# Side-chain replacements in a minibinder against V-type proton ATPase subunit G

An extended helical surface offers a binder no deep pocket. Its nonpolar side chains lie among charged ones, so a partner must cover the former while accommodating the latter. This was the problem posed by V-type proton ATPase subunit G from Sordariomycetes, here paired with a two-helix minibinder of 72 residues. All structures and changes in binding were computed, and none was measured.

Target sequence: MSAQNSAGIQQLLNAEQDASKIVQKAREYRTKRVREARDEAKQEIADYKAKKEEEYKKFEAEHSKGNEQAEVEANQEAEKQIKSIQEAGKKGQAQVIKNLLSAVFDVNPVPPTKS

Starting binder sequence: SILKIKLVEVLTELFIELVSKLFSAVDNRLAKMKKKGKKVSPEYIEKPYDSLIRIIKKLSKDFDKNIEKILN

In silico complex, binder last:
Amino acid sequence: MSAQNSAGIQQLLNAEQDASKIVQKAREYRTKRVREARDEAKQEIADYKAKKEEEYKKFEAEHSKGNEQAEVEANQEAEKQIKSIQEAGKKGQAQVIKNLLSAVFDVNPVPPTKS
Amino acid sequence: SILKIKLVEVLTELFIELVSKLFSAVDNRLAKMKKKGKKVSPEYIEKPYDSLIRIIKKLSKDFDKNIEKILN
């Protein structure tokens, strides 16, 4: 092995390092896209929450006068049922989240061999 | 009716909580994959967030339809 060819070897090593840097930059760009998708999903949730809060406030303001309190008091049994629905919904969340996670990750297990 | 307003409020809070918890679960699962140091292509990590957005939008539309049925 001769030191007189070290310039050509160095050019080859520089070209390989440049190619590796190009691939690394492409991967970094895709990582940025993942963060953008996460932020977009977070913003969609926030927008939906703000929209529902605004809709509820408008609906409540339009219907808050007069007989609303008397109707609520007369329907105390219905309020108990509403609380029961809330409790059932909270109990079921874990299973619903598990099912939705499968859909999000596009997992298609071969029945019945995957859990 | 006013009791329908209370029911809609409860269902809306449950739905928002569900969607927020689903996002956190996806986020945590992807974070665990990165910590294991496995070579995971960025496309594999990007797809779950895109799928999550689509699922949230569909669930929101279905939820809105159900709310309209309750209010009618």
């Amino acid at each position: 092995m001769s030191a007189q060819n070290s310039a050509g070897i160095q050019q080859l090593l520089n070209a390989e390092q440049d190619a590796s840097k190009i691939v690394q930059k492409a991967r970094e760009y895709r990582t940025k896209r993942v963060r953008e998708a996460r932020d977009e999903a977070k913003q969609e949730i926030a927008d939906y929450k703000a929209k529902k809060e605004e809709e509820y406030k408008k609906f409540e303001a339009e219907h808050s006068k007069g007989n609303e309190q008397a109707e609520v008091e007369a329907n105390q049994e219905a309020e108990k049922q509403i609380k029961s629905i809330q409790e059932a919904g909270k109990k079921g969340q874990a299973q619903v989240i598990k099912n939705l996670l499968s859909a999000v990750f596009d997992v298609n297990p071969v029945p019945p061999t995957k859990s | 009716s006013i009791l329908k307003i209370k029911l809609v409020e409860v269902l809306t809070e449950l739905f928002i909580e569900l969607v927020s918890k689903l996002f956190s679960a996806v986020d945590n699962r992807l974070a665990k994959m990165k910590k294991k140091g496995k070579k995971v292509s960025p496309e594999y990590i990007e797809k779950p967030y895109d799928s999550l957005i689509r699922i949230i939008k569909k669930l929101s539309k279905d939820f809105d339809k159900n709310i309209e049925k309750i209010l009618n």

Each round modified the working design, meaning the best design found up to that point. All replacements were in the binder.

## The target's Phe105 patch and tyrosine face

Round 1 introduced Arg29Gly in the first helix, where the arginine had rested against target Phe105. The replacement left a far weaker predicted binder and was discarded. The variant could not be placed reliably on the target, so its contacts were unknown. Glycine probably both uncovered the aromatic ring and destabilized the helix.

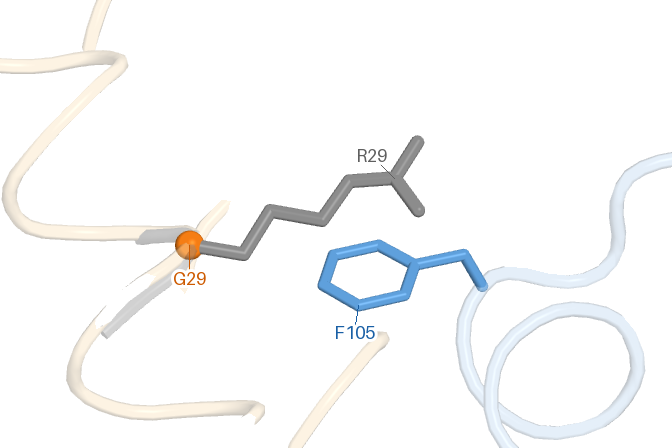
Arg29Gly is overlaid on the earlier design's pose beside target Phe105, with the old side chain in gray, the new residue in orange and the target in blue. These views use one predicted model apiece and draw its polar contacts as dashes; the description keeps to bonds found in a majority of the models.

Round 2 tested Ser60Lys in the second helix, where serine had touched target Tyr48. Predicted affinity rose, and Lys60 entered the working design. The lysine kept the tyrosine contact and formed a salt bridge with target Glu44, while binder Asp64 also settled against Tyr48. Lysine plausibly suited the site because its hydrocarbon stem could lie along the ring while its charged tip reached the carboxylate.

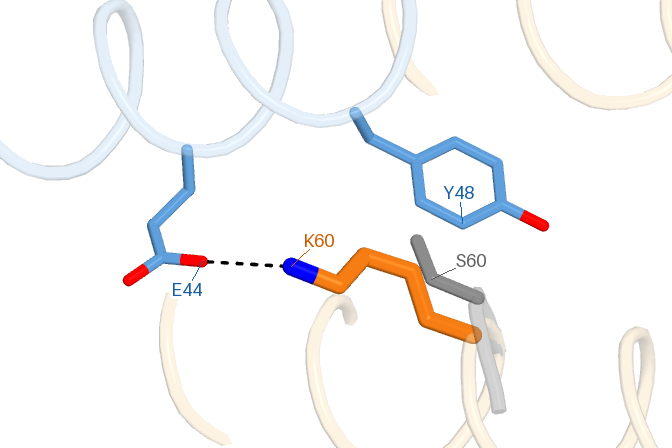
Ser60Lys is shown with target Glu44 and Tyr48.

Round 3 combined Ile5Met and Glu9Arg in the first helix. The isoleucine had contacted target Phe59 and His63, and the glutamate had lain against target Tyr56 and hydrogen-bonded to it. The pair registered a large predicted gain in affinity, and both were carried forward. Met5 contacted target Tyr56 and Phe59, while Arg9 stayed against Tyr56 without the hydrogen bond. Flexible methionine may have fitted the rings better, and arginine may have suited an aromatic surface near target Glu53, but their contributions were not separated.

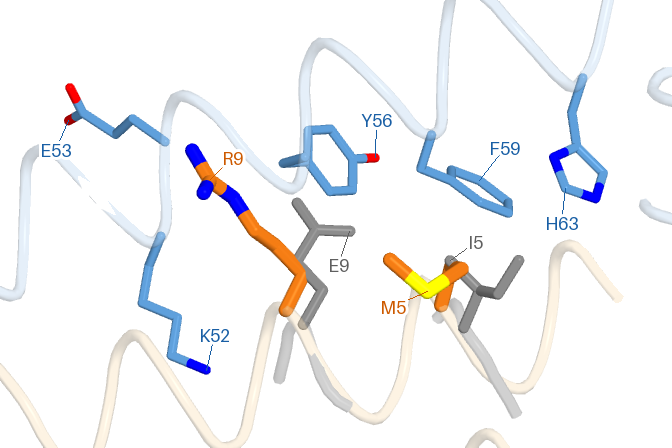
Ile5Met and Glu9Arg are shown with target Lys52, Glu53, Tyr56, Phe59 and His63.

Round 4 made Ser51Lys, at a second-helix position touching target Val104. With this replacement applied, modelled binding was essentially maintained, and the working design kept serine. The lysine preserved the contact and added a salt bridge to target Asp106. An exposed ion pair may barely repay the cost of shedding water and immobilizing a long side chain.

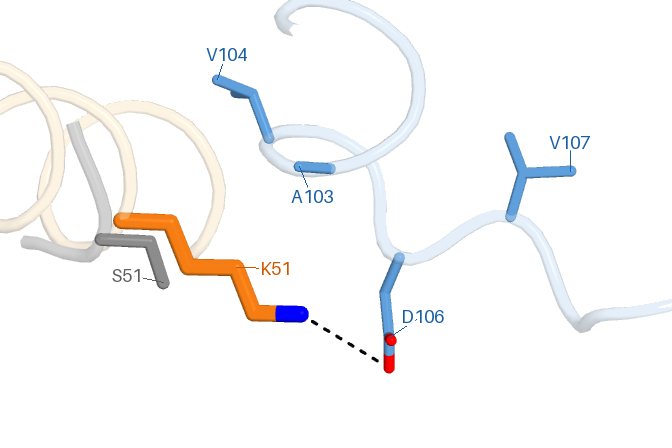
Ser51Lys is shown with target Ala103, Val104, Asp106 and Val107.

Round 5 introduced Pro48Val in the second helix, where proline had met target Phe105. This produced a stronger predicted binder, which became the working design. Valine retained the contact, and binder Leu22 gained one with target Val104. Restoring the backbone amide hydrogen that proline lacks may have steadied the helix and improved the packing around it.

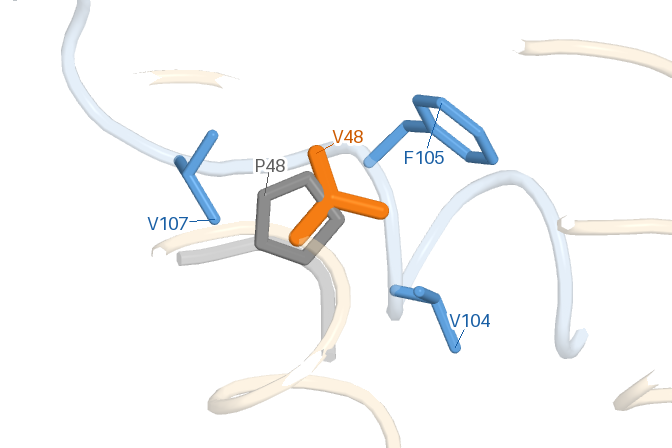
Pro48Val is shown with target Val104, Phe105 and Val107.

## The target's Ile82 surface and acidic side chains

Round 6 tested Leu7Ile in the first helix, where leucine had leaned on target Ile82. Computed affinity stayed about level, and the replacement was not kept. Isoleucine only grazed target Gln81 and Ile85. Binder Leu14 and Lys21 gained packing against target Ile85 and Gln93, respectively, while binder Ile2 and Glu17 lost theirs against target Phe59 and Gln93. These shifts may have offset one another.

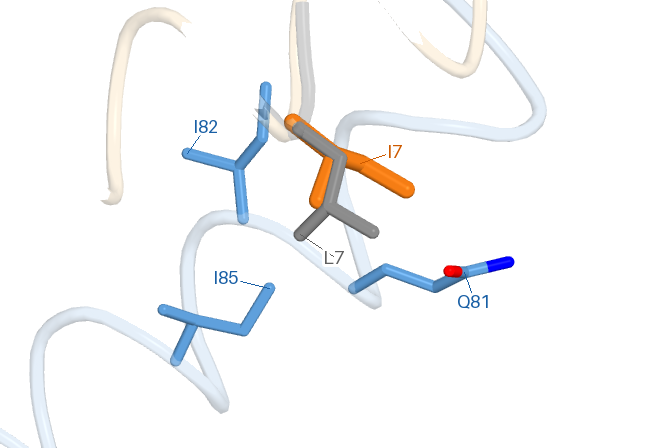
Leu7Ile is shown with target Gln81, Ile82 and Ile85.

Round 7 applied Lys6Ile to the adjacent residue, which had formed a salt bridge with target Glu79. The prediction indicated little effect on affinity, and lysine was retained. Isoleucine gave up the ion pair and met target Ile82 instead, suggesting an even trade or two contacts of little weight.

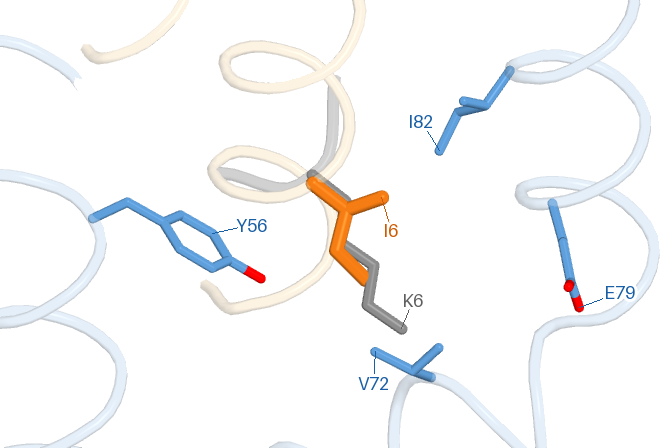
Lys6Ile is shown with target Tyr56, Val72, Glu79 and Ile82.

Round 8 made Lys57Arg in the second helix, where lysine had lain against target Glu44. With arginine in place, binding was expected to remain about the same, and the working design was unchanged. Arginine kept that contact and formed salt bridges to target Glu40 and Glu44. Because the position was already positively charged, closer pairing probably added little.

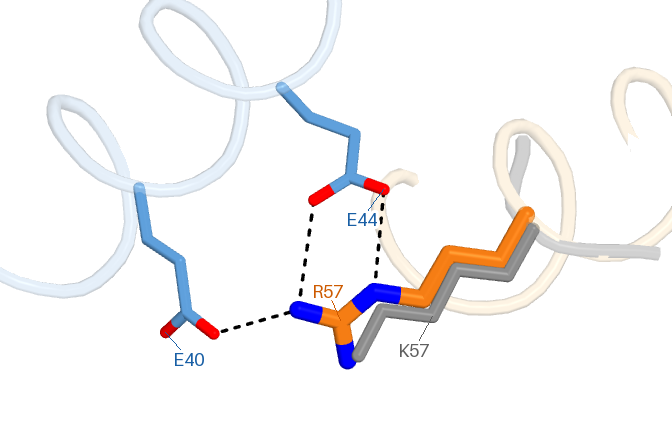
Lys57Arg is shown with target Glu40 and Glu44.

Round 9 introduced Val10Ala in the first helix, where valine had contacted target Ile82 and Gln86. The result was a comparable predicted binder, which was not adopted. Alanine reached only Ile82. Binder Ile2, Leu3 and Leu7 picked up target Ala74, Glu77 and Gln81, respectively, while Ile2 left target Phe59 and Glu71, and binder Glu17 left target Gln93. This end of the helix seemed able to settle in several similarly favorable ways.

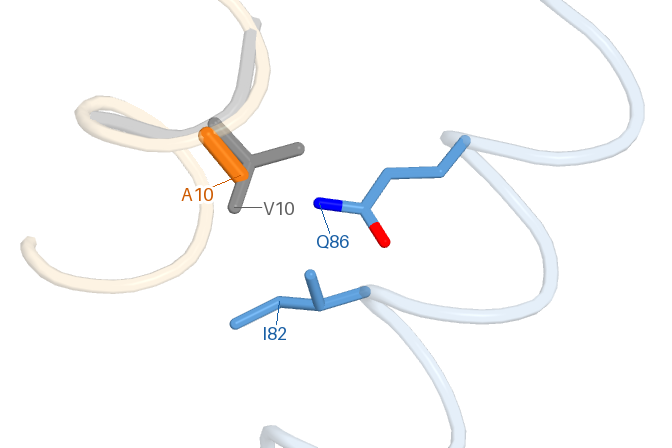
Val10Ala is shown with target Ile82 and Gln86.

Round 10 tested Lys6Leu, again replacing the lysine paired with target Glu79. Predicted affinity was essentially flat, and lysine stayed. Leucine made only marginal contact with target Tyr56, Glu79 and Ile82. Since little compensated for the lost salt bridge this time, the bridge itself appeared dispensable.

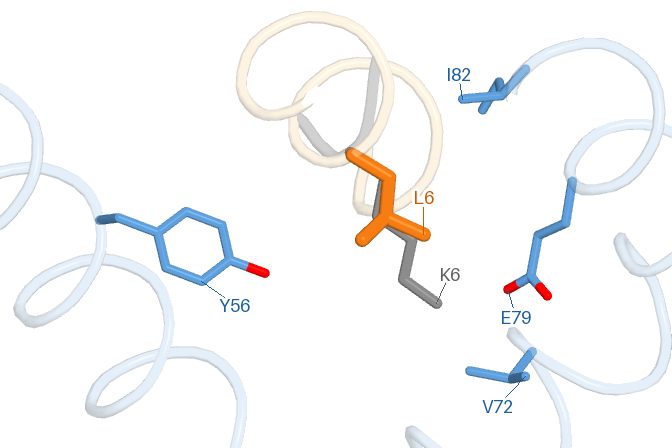
Lys6Leu is shown with target Tyr56, Val72, Glu79 and Ile82.

## The target's Arg38 to Tyr56 stretch and Val107 edge

Round 11 paired Phe23His with Ser51Lys. The first-helix phenylalanine had covered target Arg38, Ala41, Lys42 and Ile45, while the serine had touched target Val104 and hydrogen-bonded to its backbone. The pair registered as roughly neutral for predicted affinity, and neither was kept. His23 contacted target Ala41 and Lys42 and hydrogen-bonded to the Arg38 backbone. Lys51 bonded to the backbone of target Ala103 and Asp106 and lay against Val104 and Val107. Binder Val26 also took over from Leu22 against target Val104. The new contacts may have balanced the lost nonpolar coverage.

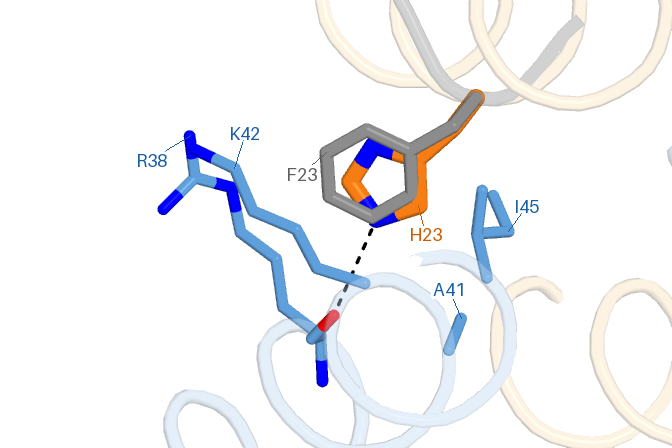
Phe23His is shown with target Arg38, Ala41, Lys42 and Ile45.

Round 12 combined Tyr49Val and Lys60Val in the second helix. The tyrosine had rested on target Ala37 and Arg38, and the lysine had engaged target Glu44 and Tyr48. With both applied, modelled binding was greatly reduced, and the variant was discarded. Val49 contacted target Val34 instead, and Val60 scarcely reached target Ile45. Binder Leu22, Phe23 and Ile45 lost contact with target Val104, Ile45 and Val34, respectively, although binder Met5 gained target Tyr56. Valine, which is short and a modest helix former, probably could not span these gaps, but the loss could not be assigned to either position alone.

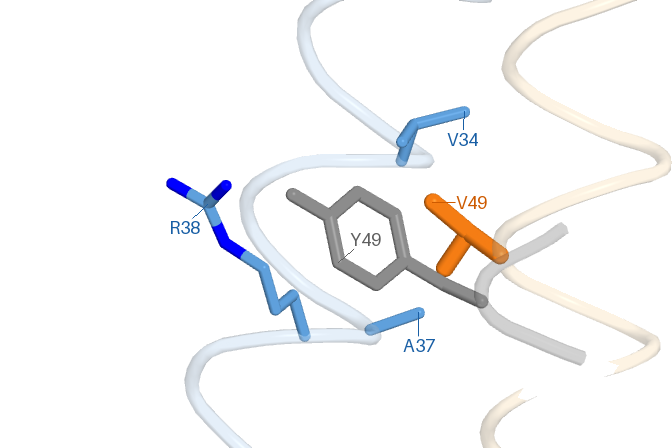
Tyr49Val is shown with target Val34, Ala37 and Arg38.

Round 13 joined Arg9Gln to Val48Ile, at positions that had contacted target Tyr56 and Phe105, respectively. The replacements left a weaker predicted binder and were dropped. Both contacts persisted, Gln9 added a hydrogen bond to Tyr56, and Ile48 also reached target Val107, so the contacts did not explain the decline. Loss of the positive charge or crowding by isoleucine remained possible causes.

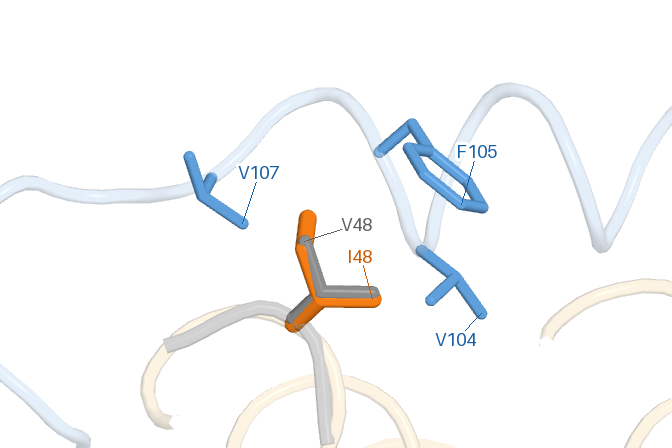
Val48Ile is shown with target Val104, Phe105 and Val107.

## Along the binder's first helix

Round 14 made Glu17Asp, shortening a side chain that had lain against target Gln93. Computed affinity hardly moved, and glutamate was retained. Aspartate hydrogen-bonded to the same glutamine in place of the packing contact, apparently an even exchange at constant charge.

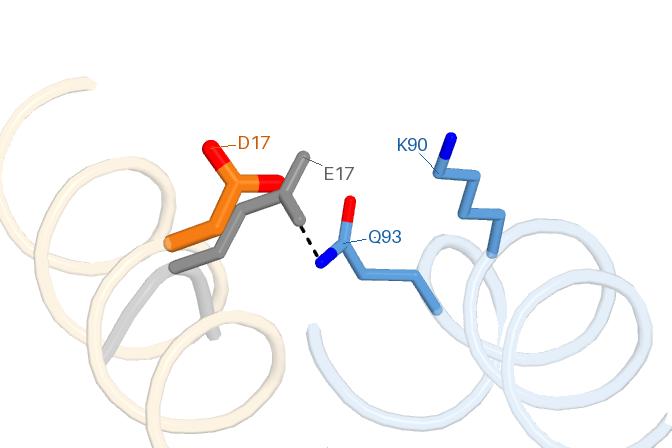
Glu17Asp is shown with target Lys90 and Gln93.

Round 15 tested Ile2Ser, where isoleucine had touched target Phe59, Glu68 and Glu71. The prediction signalled no appreciable change in affinity, and the working design stood. Serine merely brushed Phe59 and Glu71, while binder Leu3 and Lys6 gained packing against target Ile82 and Glu79, respectively. The helix tip may have contributed little, or its neighbors may have compensated.

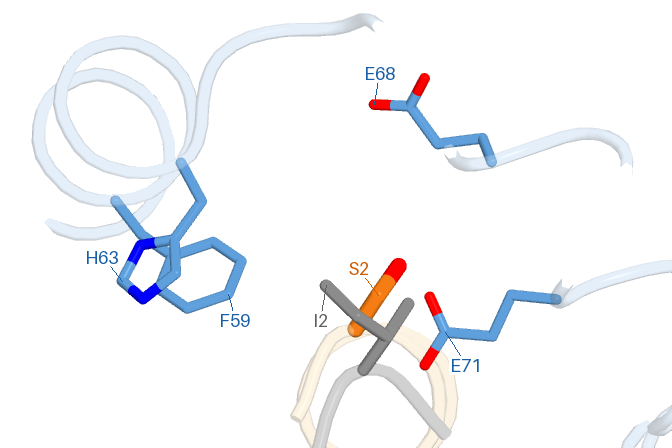
Ile2Ser is shown with target Phe59, His63, Glu68 and Glu71.

Round 16 introduced Val26Glu, where valine had sat against target Phe105. With glutamate there, predicted binding fell sharply, and the replacement was rejected. Glu26 touched target Leu101 and Phe105, but binder Leu22, Ala25 and Arg29 lost their respective contacts with target Val104, Leu101 and Phe105. Binder Leu18 gained one with target Gln93. A carboxylate was probably costly to bury among nonpolar side chains and disturbed the surrounding fit.

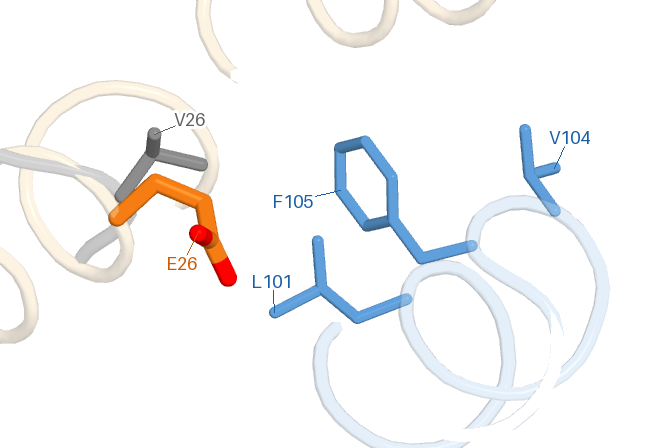
Val26Glu is shown with target Leu101, Val104 and Phe105.

## The interface as a whole

The best design carried Ile5Met, Glu9Arg, Pro48Val and Ser60Lys. It was predicted to bind far better than the starting design, and its interface was modelled with confidence.

Final binder sequence: SILKMKLVRVLTELFIELVSKLFSAVDNRLAKMKKKGKKVSPEYIEKVYDSLIRIIKKLKKDFDKNIEKILN

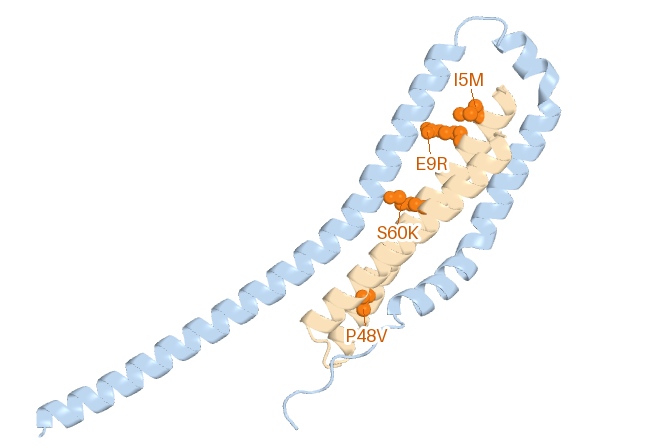
The final complex is shown with the target in pale blue, the binder in pale orange and the side chains that differ from the start as orange spheres.

The predictions favored close nonpolar coverage of target Leu101, Val104 and Phe105, supplied by binder Leu22, Val26, Val48 and the long side chain of Arg29. They also favored lysine at binder position 60, spanning target Glu44 and Tyr48, and the combination of binder Met5 and Arg9 against target Phe59 and Tyr56. Binder positions 2, 6, 7, 10 and 17 tolerated the replacements tried, as did position 23 alongside Ser51Lys, while extra salt bridges from positions 51 and 57 brought no clear predicted benefit.

In the binder, the predictions argued against glycine at position 29, a negative charge at 26 and proline at 48. They likewise disfavored shortening Tyr49 and Lys60 together to valine, and combining Gln9 with Ile48. Overall, they favored side chains that reached the target's aromatic residues while keeping the binder's helices well supported.